Target, a DUF1499 domain-containing protein from Bacillaceae: MSIRQFIGQFINNHTETAESHYDERLRTRYYKTSKDKAMHAVESVLSSSGWKIKEAETGRGEVIAEPQKGGQSLLVATIVTVKPYRTAIDISCSSGTSLPSDFGKSKKIVVAIYEKLDKELPYLGTGMADEFV

Starting antibody Fv: VH: EVQLQESGPSLVKPSQTLSLTCSVTGDSIEDDSISWIRKFPGNKLEYMGYISDEGETDYHPSLKSRISITRDTSKNQYYLQLNSVTTEDTATYYCASEDSYVWGAGTTVTVSS VL: DIVLTQSPATLSVTPGDSVSLSCRASQSVSFFLHWYQQKSHESPRLLIKYAFLRASGIPSRFSGSGSGTDFTLSINSVETEDFGMYFCQQINSKIYTFGGGTKLEIK

Folding the sequences together gives this model.
Amino acid sequence: MSIRQFIGQFINNHTETAESHYDERLRTRYYKTSKDKAMHAVESVLSSSGWKIKEAETGRGEVIAEPQKGGQSLLVATIVTVKPYRTAIDISCSSGTSLPSDFGKSKKIVVAIYEKLDKELPYLGTGMADEFV
Amino acid sequence: EVQLQESGPSLVKPSQTLSLTCSVTGDSIEDDSISWIRKFPGNKLEYMGYISDEGETDYHPSLKSRISITRDTSKNQYYLQLNSVTTEDTATYYCASEDSYVWGAGTTVTVSS
Amino acid sequence: DIVLTQSPATLSVTPGDSVSLSCRASQSVSFFLHWYQQKSHESPRLLIKYAFLRASGIPSRFSGSGSGTDFTLSINSVETEDFGMYFCQQINSKIYTFGGGTKLEIK
């Protein structure tokens, strides 16, 4: 973990997942499914988790959601099929606070959404960008 | 990777119609939502409008009376028509993919009498 | 139209400096603000989407923050390839608008 990444945890009001994220819970997750099925699962999980789908862009593989109760948060899920039946899902969330830190709120949201997705889709793991089946 | 390229005349006389073509190529070519943007002298950008992947259009209100955006999906080409141009329409014109956020290189159009 | 005001208009820096570019909206655009870079003789390139999310392939020295009316693009340790124009764009309304741009130039 770099000093920048460590400091970012305390002064950022958002969370982005990534392939090589220092927090293993925030690494890009892969599922044995199609892009379309993954996008539908994301929409379903988000809708049942207090989010309102603002846009589902099939071309970009993006699902954009806002809180159902009108808070100043945004969640963006990015869905990319890297090979047949291997679909990567990244989740990014900003809590919308005017403070430089959301005190881990967006991270809790992202982890909770991933946990629900793991139950809805055939979870394969993390760290699979360069691997083959 | 998606690539976009604008083409058309570089010089148009006032009161004429400006017609530009955006050609889309790349590894994954599908119907796309394409927008047109222009950059005036002095670096001011103006979003002109778009055409959706379903063919619906939406235009900047200031241009609505004289703009038309159309497409030919069989050629992966998108077209901008701007009627009754004036010297104030002198700009560099870009098309951009809403799906990939990729812009064309731009084409400079001068409107001069 | 939603007016986006970028400041400063020009920022002269030495490579290695860290900088922040401001974009202020005349009314709330929530998170629906993108940042673009345009270098000389190049097409605009998306840097940050939705105020905070780096576009694919964008180096981690670029970051975005803010929501509502006040937005910041930060570049940590400017590199020589970073000089050029920076534009914010709001996509909250049907009629997208751009800021006037900030020119990042070598001192």

The site spans target strand residues, including K54, E62, I64, L74, V76 and S92 to S94, and loops carrying H14, E16, G59, R60, Q72 and S73. Antibody residues are marked VH or VL and numbered sequentially along each chain. All structures, and the effect of every mutation, are computed rather than measured. Each variant is compared with the current lead, initially the starting Fv.

## Variant 1

Q: What does VL L53F, in CDR-L2, do?

A: The modelled interaction gets much weaker. Leucine rests against target E16, V76 and S92, whereas phenylalanine yields no reliable pose. A rigid ring may be too bulky here.

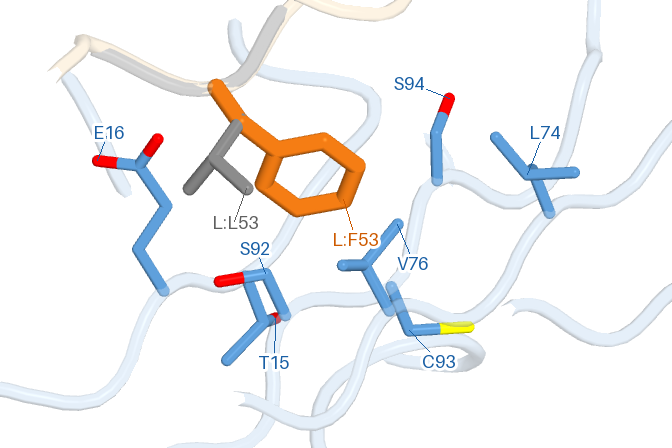
VL L53F is overlaid on the lead's pose near target E16, V76 and S92, with the old side chain gray, the new one orange and target residues blue. Here and below, any dashes link polar atoms that lie close in one sampled model; the text counts only contacts that most of the models share.

## Variant 2

Q: How does VL F52N, also in CDR-L2, fare?

A: It comes out far behind in the prediction. Phenylalanine covers target H14, L74, S92, C93 and S94. Small, polar asparagine probably cannot replace that broad surface, and the complex becomes uncertain.

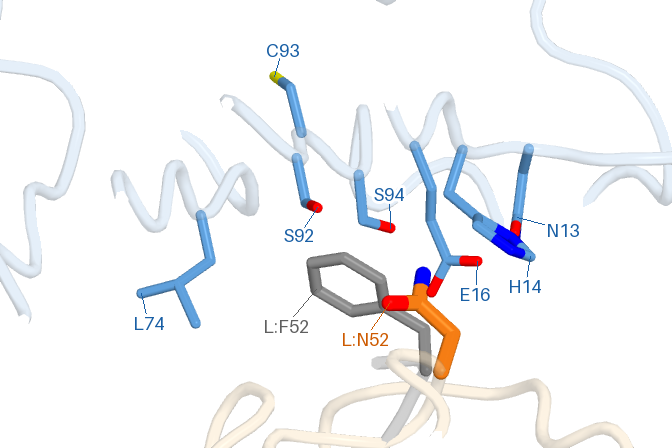
VL F52N is overlaid on the lead's pose beside target H14, L74 and S92 to S94.

## Variant 3

Q: What follows from VL Y50F in CDR-L2?

A: The modelled interaction weakens sharply, leaving no dependable pose. Tyrosine hydrogen-bonds to target E62 and lies against I64, L74 and V76. Phenylalanine lacks only the hydroxyl, which suggests that this polar group matters greatly.

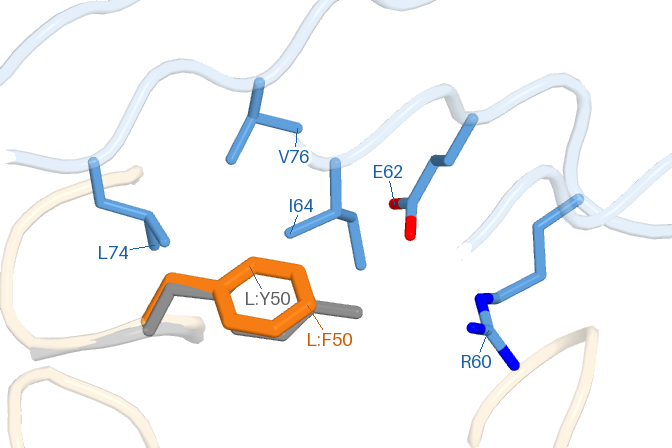
VL Y50F is overlaid on the lead's pose near target E62, I64, L74 and V76.

## Variant 4

Q: What happens with VL F31L in CDR-L1?

A: This variant falls far behind in the prediction and cannot be placed with confidence. The original ring spreads across target Q72, S73, L74, S94 and G96. Leucine is also hydrophobic, so the missing property may be a wide, flat face.

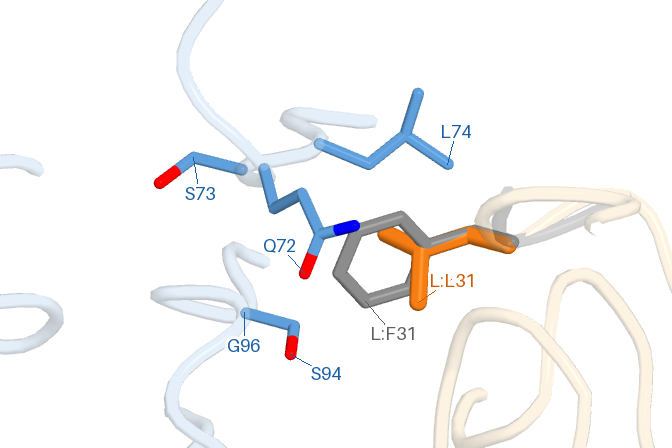
VL F31L is overlaid on the lead's pose beside target Q72, S73, L74, S94 and G96.

## Variant 5

Q: How does VH D99Q, in CDR-H3, compare?

A: The modelled interaction gets stronger, and this becomes the current lead. Aspartate touches target G59 but sits near E57, another negative charge. Neutral glutamine only grazes target E57, G59 and R60, so the gain probably reflects relief from repulsion.

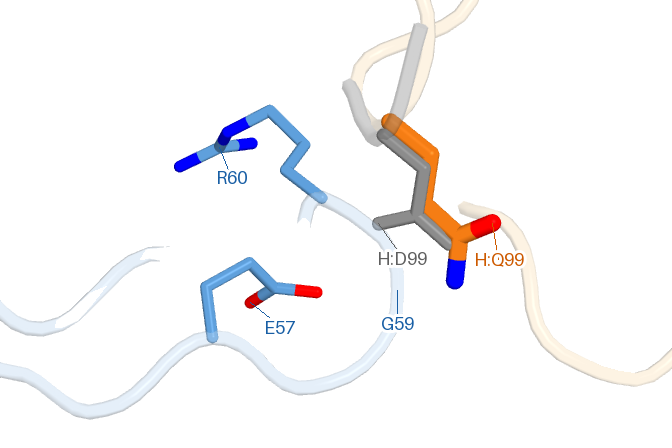
VH D99Q is shown with target E57, G59 and R60.

## Variant 6

Q: What is the effect of VL F32V in CDR-L1?

A: It lands well behind the current lead in the prediction, without a trustworthy pose. Phenylalanine leans on target K54, whose long hydrocarbon stem can suit a ring. Valine is probably too short to reach it.

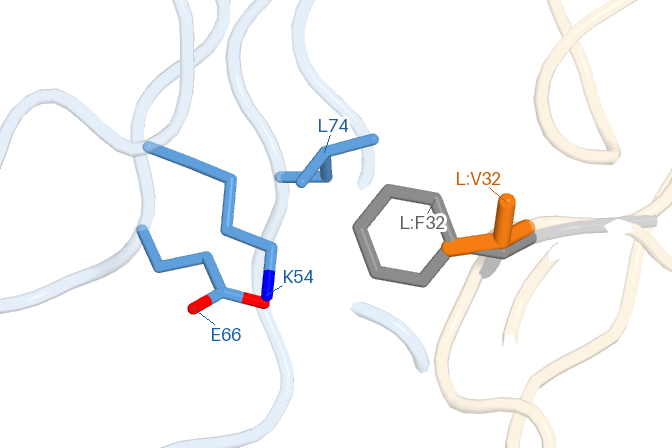
VL F32V is overlaid on the lead's pose near target K54, E66 and L74.

## Variant 7

Q: Where does VL Y50H leave the design?

A: The modelled interaction is much weaker. In the current lead, tyrosine hydrogen-bonds to both target R60 and E62 while touching I64 and L74. Histidine can form hydrogen bonds too, but may lack the reach, and no convincing pose emerges.

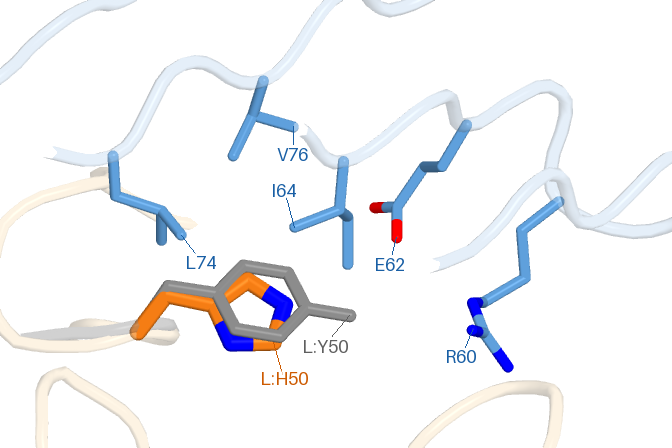
VL Y50H is shown with target R60, E62, I64, L74 and V76.

## Variant 8

Q: How does VL F31Q perform?

A: The prediction puts it far behind. Glutamine might seem suited to target Q72, S73 and S94, but its placement is unresolved. Like leucine, it lacks the ring that spans these residues, L74 and G96, which may explain both results.

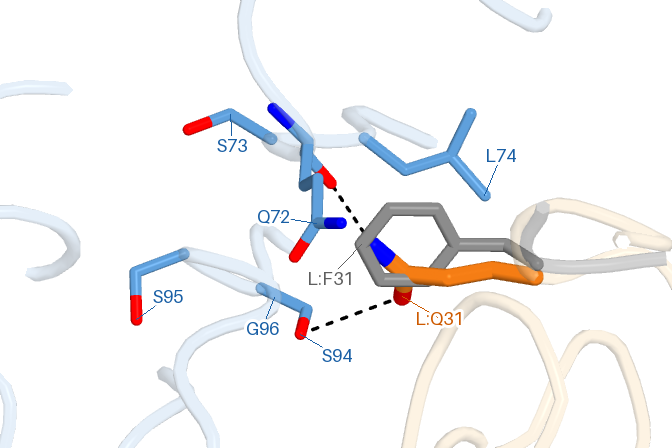
VL F31Q is shown with target Q72, S73, L74 and S94 to G96.

## Variant 9

Q: What comes of VL L53E?

A: The modelled interaction gets far weaker, and the pose is unreliable. Leucine contacts target E16 and V76 in the current lead. Glutamate would plausibly repel the first and make a poor partner for the nonpolar second.

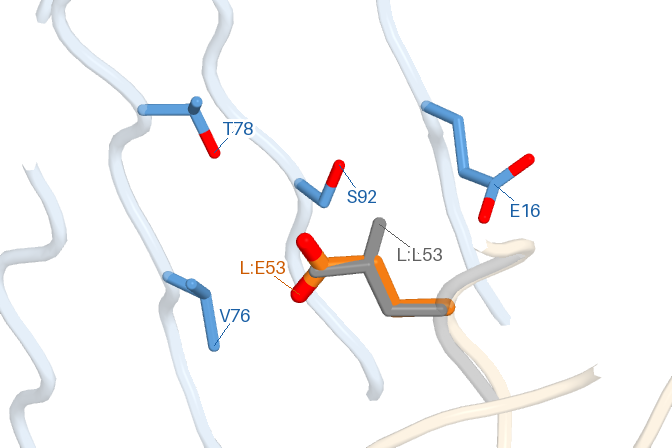
VL L53E is overlaid on the lead's pose near target E16, V76, T78 and S92.

## Variant 10

Q: What does VL F31V do?

A: It trails by a wide margin in the prediction, with no settled pose. Valine offers even less surface than leucine for the patch around target L74 and S94. Together, the substitutions here suggest that ring shape matters beyond hydrophobicity.

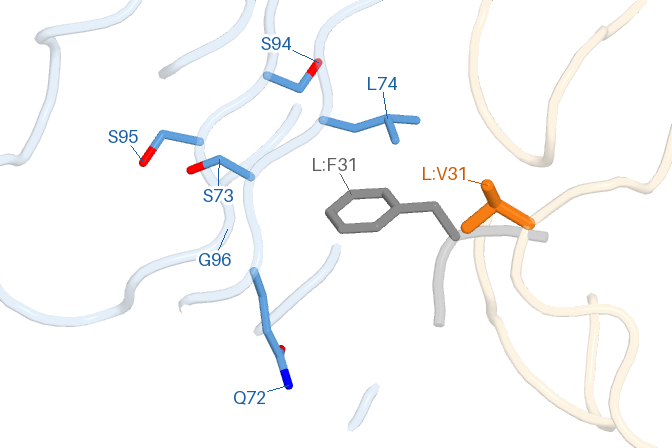
VL F31V is shown with target Q72, S73, L74 and S94 to G96.

## Variant 11

Q: How does VL F32Y fare?

A: It comes out ahead in the prediction and joins VH D99Q in the current lead. Tyrosine keeps the contact with target K54, adds one with L74 and hydrogen-bonds to E66. The hydroxyl appears to gain a partner without sacrificing the ring's packing.

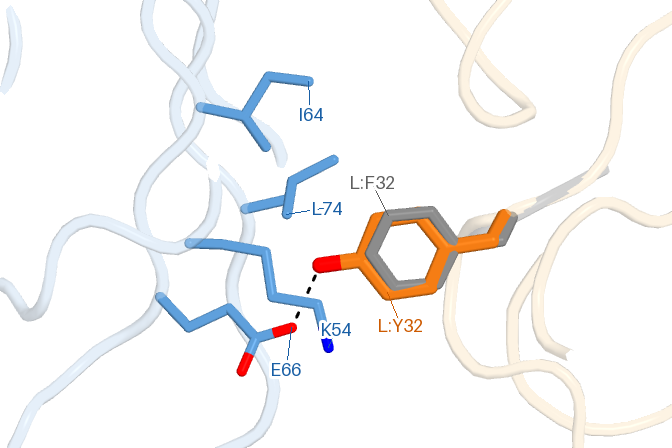
VL F32Y is shown with target K54, I64, E66 and L74.

## Variant 12

Q: What happens with VL F52H?

A: The modelled interaction gets weaker. Histidine retains target H14 and S94 but loses L74, S92 and C93. Elsewhere, VL R54 loses its backbone hydrogen bond to target E16, while VL F31 gains contact with target S95. The smaller, more polar ring seems a partial substitute, costing less than asparagine does.

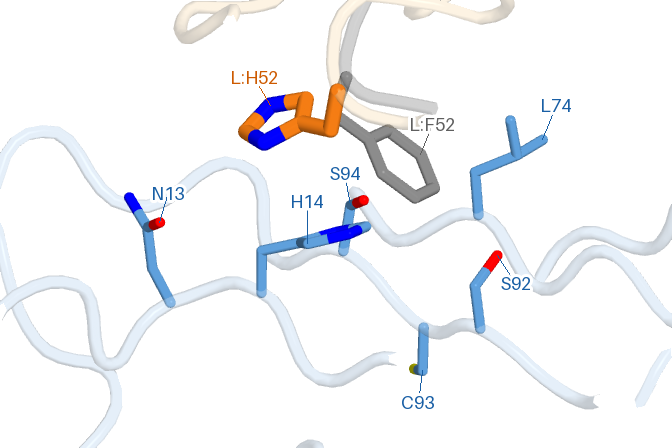
VL F52H is shown with target H14, L74 and S92 to S94.

## Variant 13

Q: How does VL L53R compare?

A: It finishes far behind in the prediction. Arginine hydrogen-bonds to target T78 and S92 and rests against S92, but gives up leucine's contacts with E16 and V76. The new bonds apparently cannot compensate. With the phenylalanine and glutamate results, this points to a need for a medium-sized aliphatic side chain.

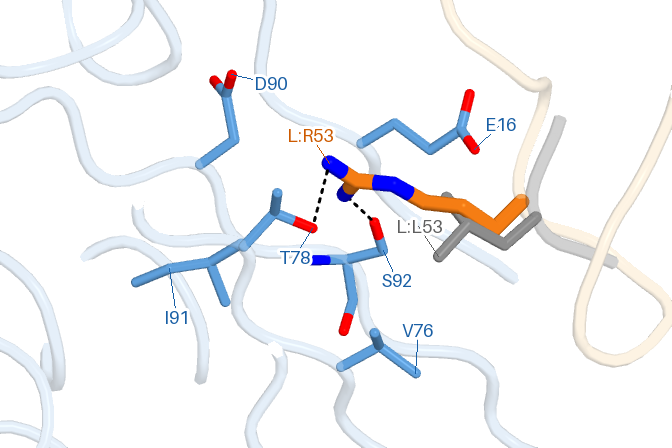
VL L53R is shown with target E16, V76, T78 and S92.

## Variant 14

Q: What is the effect of VL Y32N?

A: The modelled interaction becomes much weaker. Asparagine merely brushes target K54, losing tyrosine's contact with L74 and hydrogen bond to E66. As with valine, a short side chain seems unable to bridge the gap.

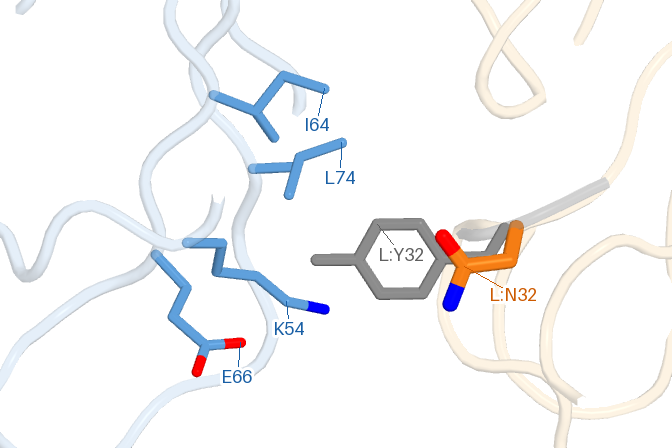
VL Y32N is shown with target K54, I64, E66 and L74.

## Variant 15

Q: What follows from VH Y101Q in CDR-H3?

A: The prediction places it ahead, making it the current lead. Both tyrosine and glutamine lie against target R60, and VL F31 picks up target S95. That extra contact also appears with VL F52H, so the contacts do not clearly explain the gain.

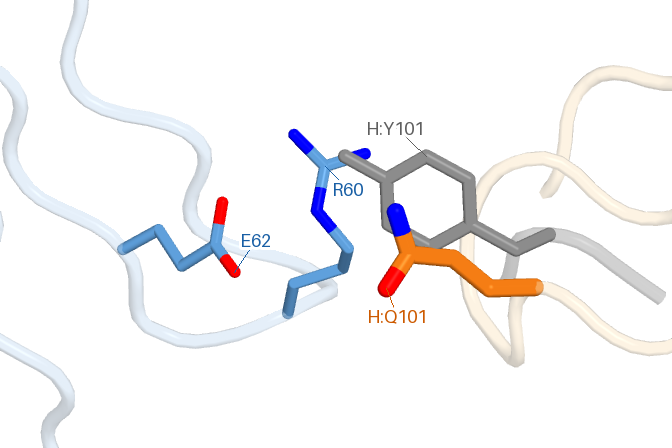
VH Y101Q is shown with target R60 and E62.

## Variant 16

Q: How does VL Y50R perform?

A: The modelled interaction weakens greatly, and no credible pose remains. Arginine could in principle pair with target E62, but it also brings positive charge near R60. Tyrosine bonds to both while covering I64, L74 and V76, a combination that none of the tested replacements seems to match.

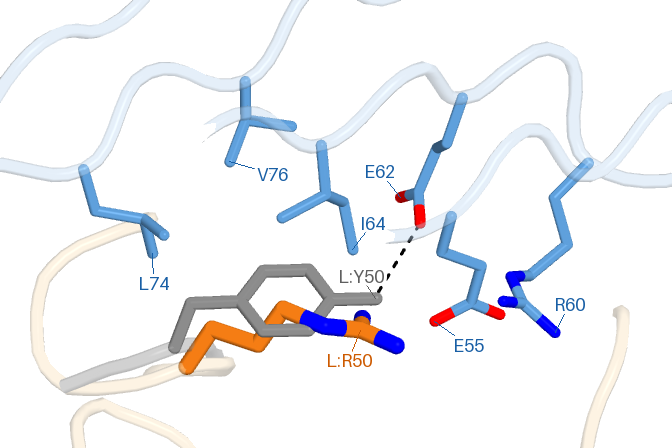
VL Y50R is shown with target R60, E62, I64, L74 and V76.

## The final design

The best design combines VH D99Q, VH Y101Q and VL F32Y. It comes out far ahead of the start in the prediction, with a confidently modelled interface in which VH Q99 hydrogen-bonds to the backbone of target G59.

Final sequence: VH: EVQLQESGPSLVKPSQTLSLTCSVTGDSIEDDSISWIRKFPGNKLEYMGYISDEGETDYHPSLKSRISITRDTSKNQYYLQLNSVTTEDTATYYCASEQSQVWGAGTTVTVSS VL: DIVLTQSPATLSVTPGDSVSLSCRASQSVSFYLHWYQQKSHESPRLLIKYAFLRASGIPSRFSGSGSGTDFTLSINSVETEDFGMYFCQQINSKIYTFGGGTKLEIK

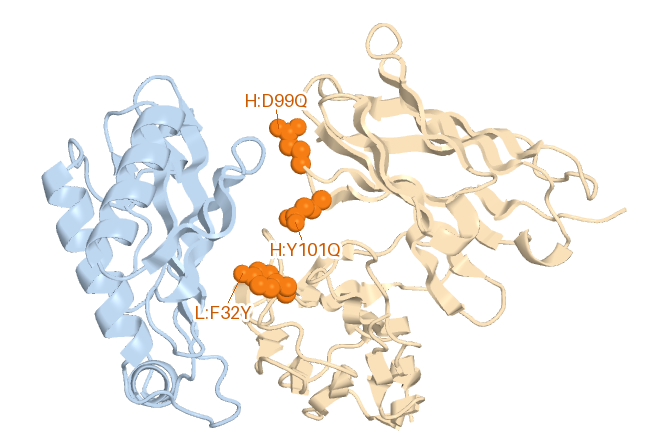
The final complex shows the target in pale blue, the antibody in pale orange and the mutated side chains as orange spheres.

## What this target wants

The predictions favor VL aromatics gathered around target L74: phenylalanine at VL 31 and 52 for broad packing, and tyrosine at VL 32 and 50, where hydroxyls can reach target E66 and the R60/E62 pair. They favor leucine at VL 53, against target V76, and neutral glutamine at VH 99 and 101, beside target G59 and R60.

The model also retains salt bridges from VL K49 to target E62 and VL R54 to target E16, plus a backbone hydrogen bond between VH E98 and target R60, though no mutation tests these positions.

The predictions argue against shrinking or replacing the VL aromatic rings, removing the hydroxyl of VL Y50, putting a ring or charge at VL 53, and placing a negative charge near target E57.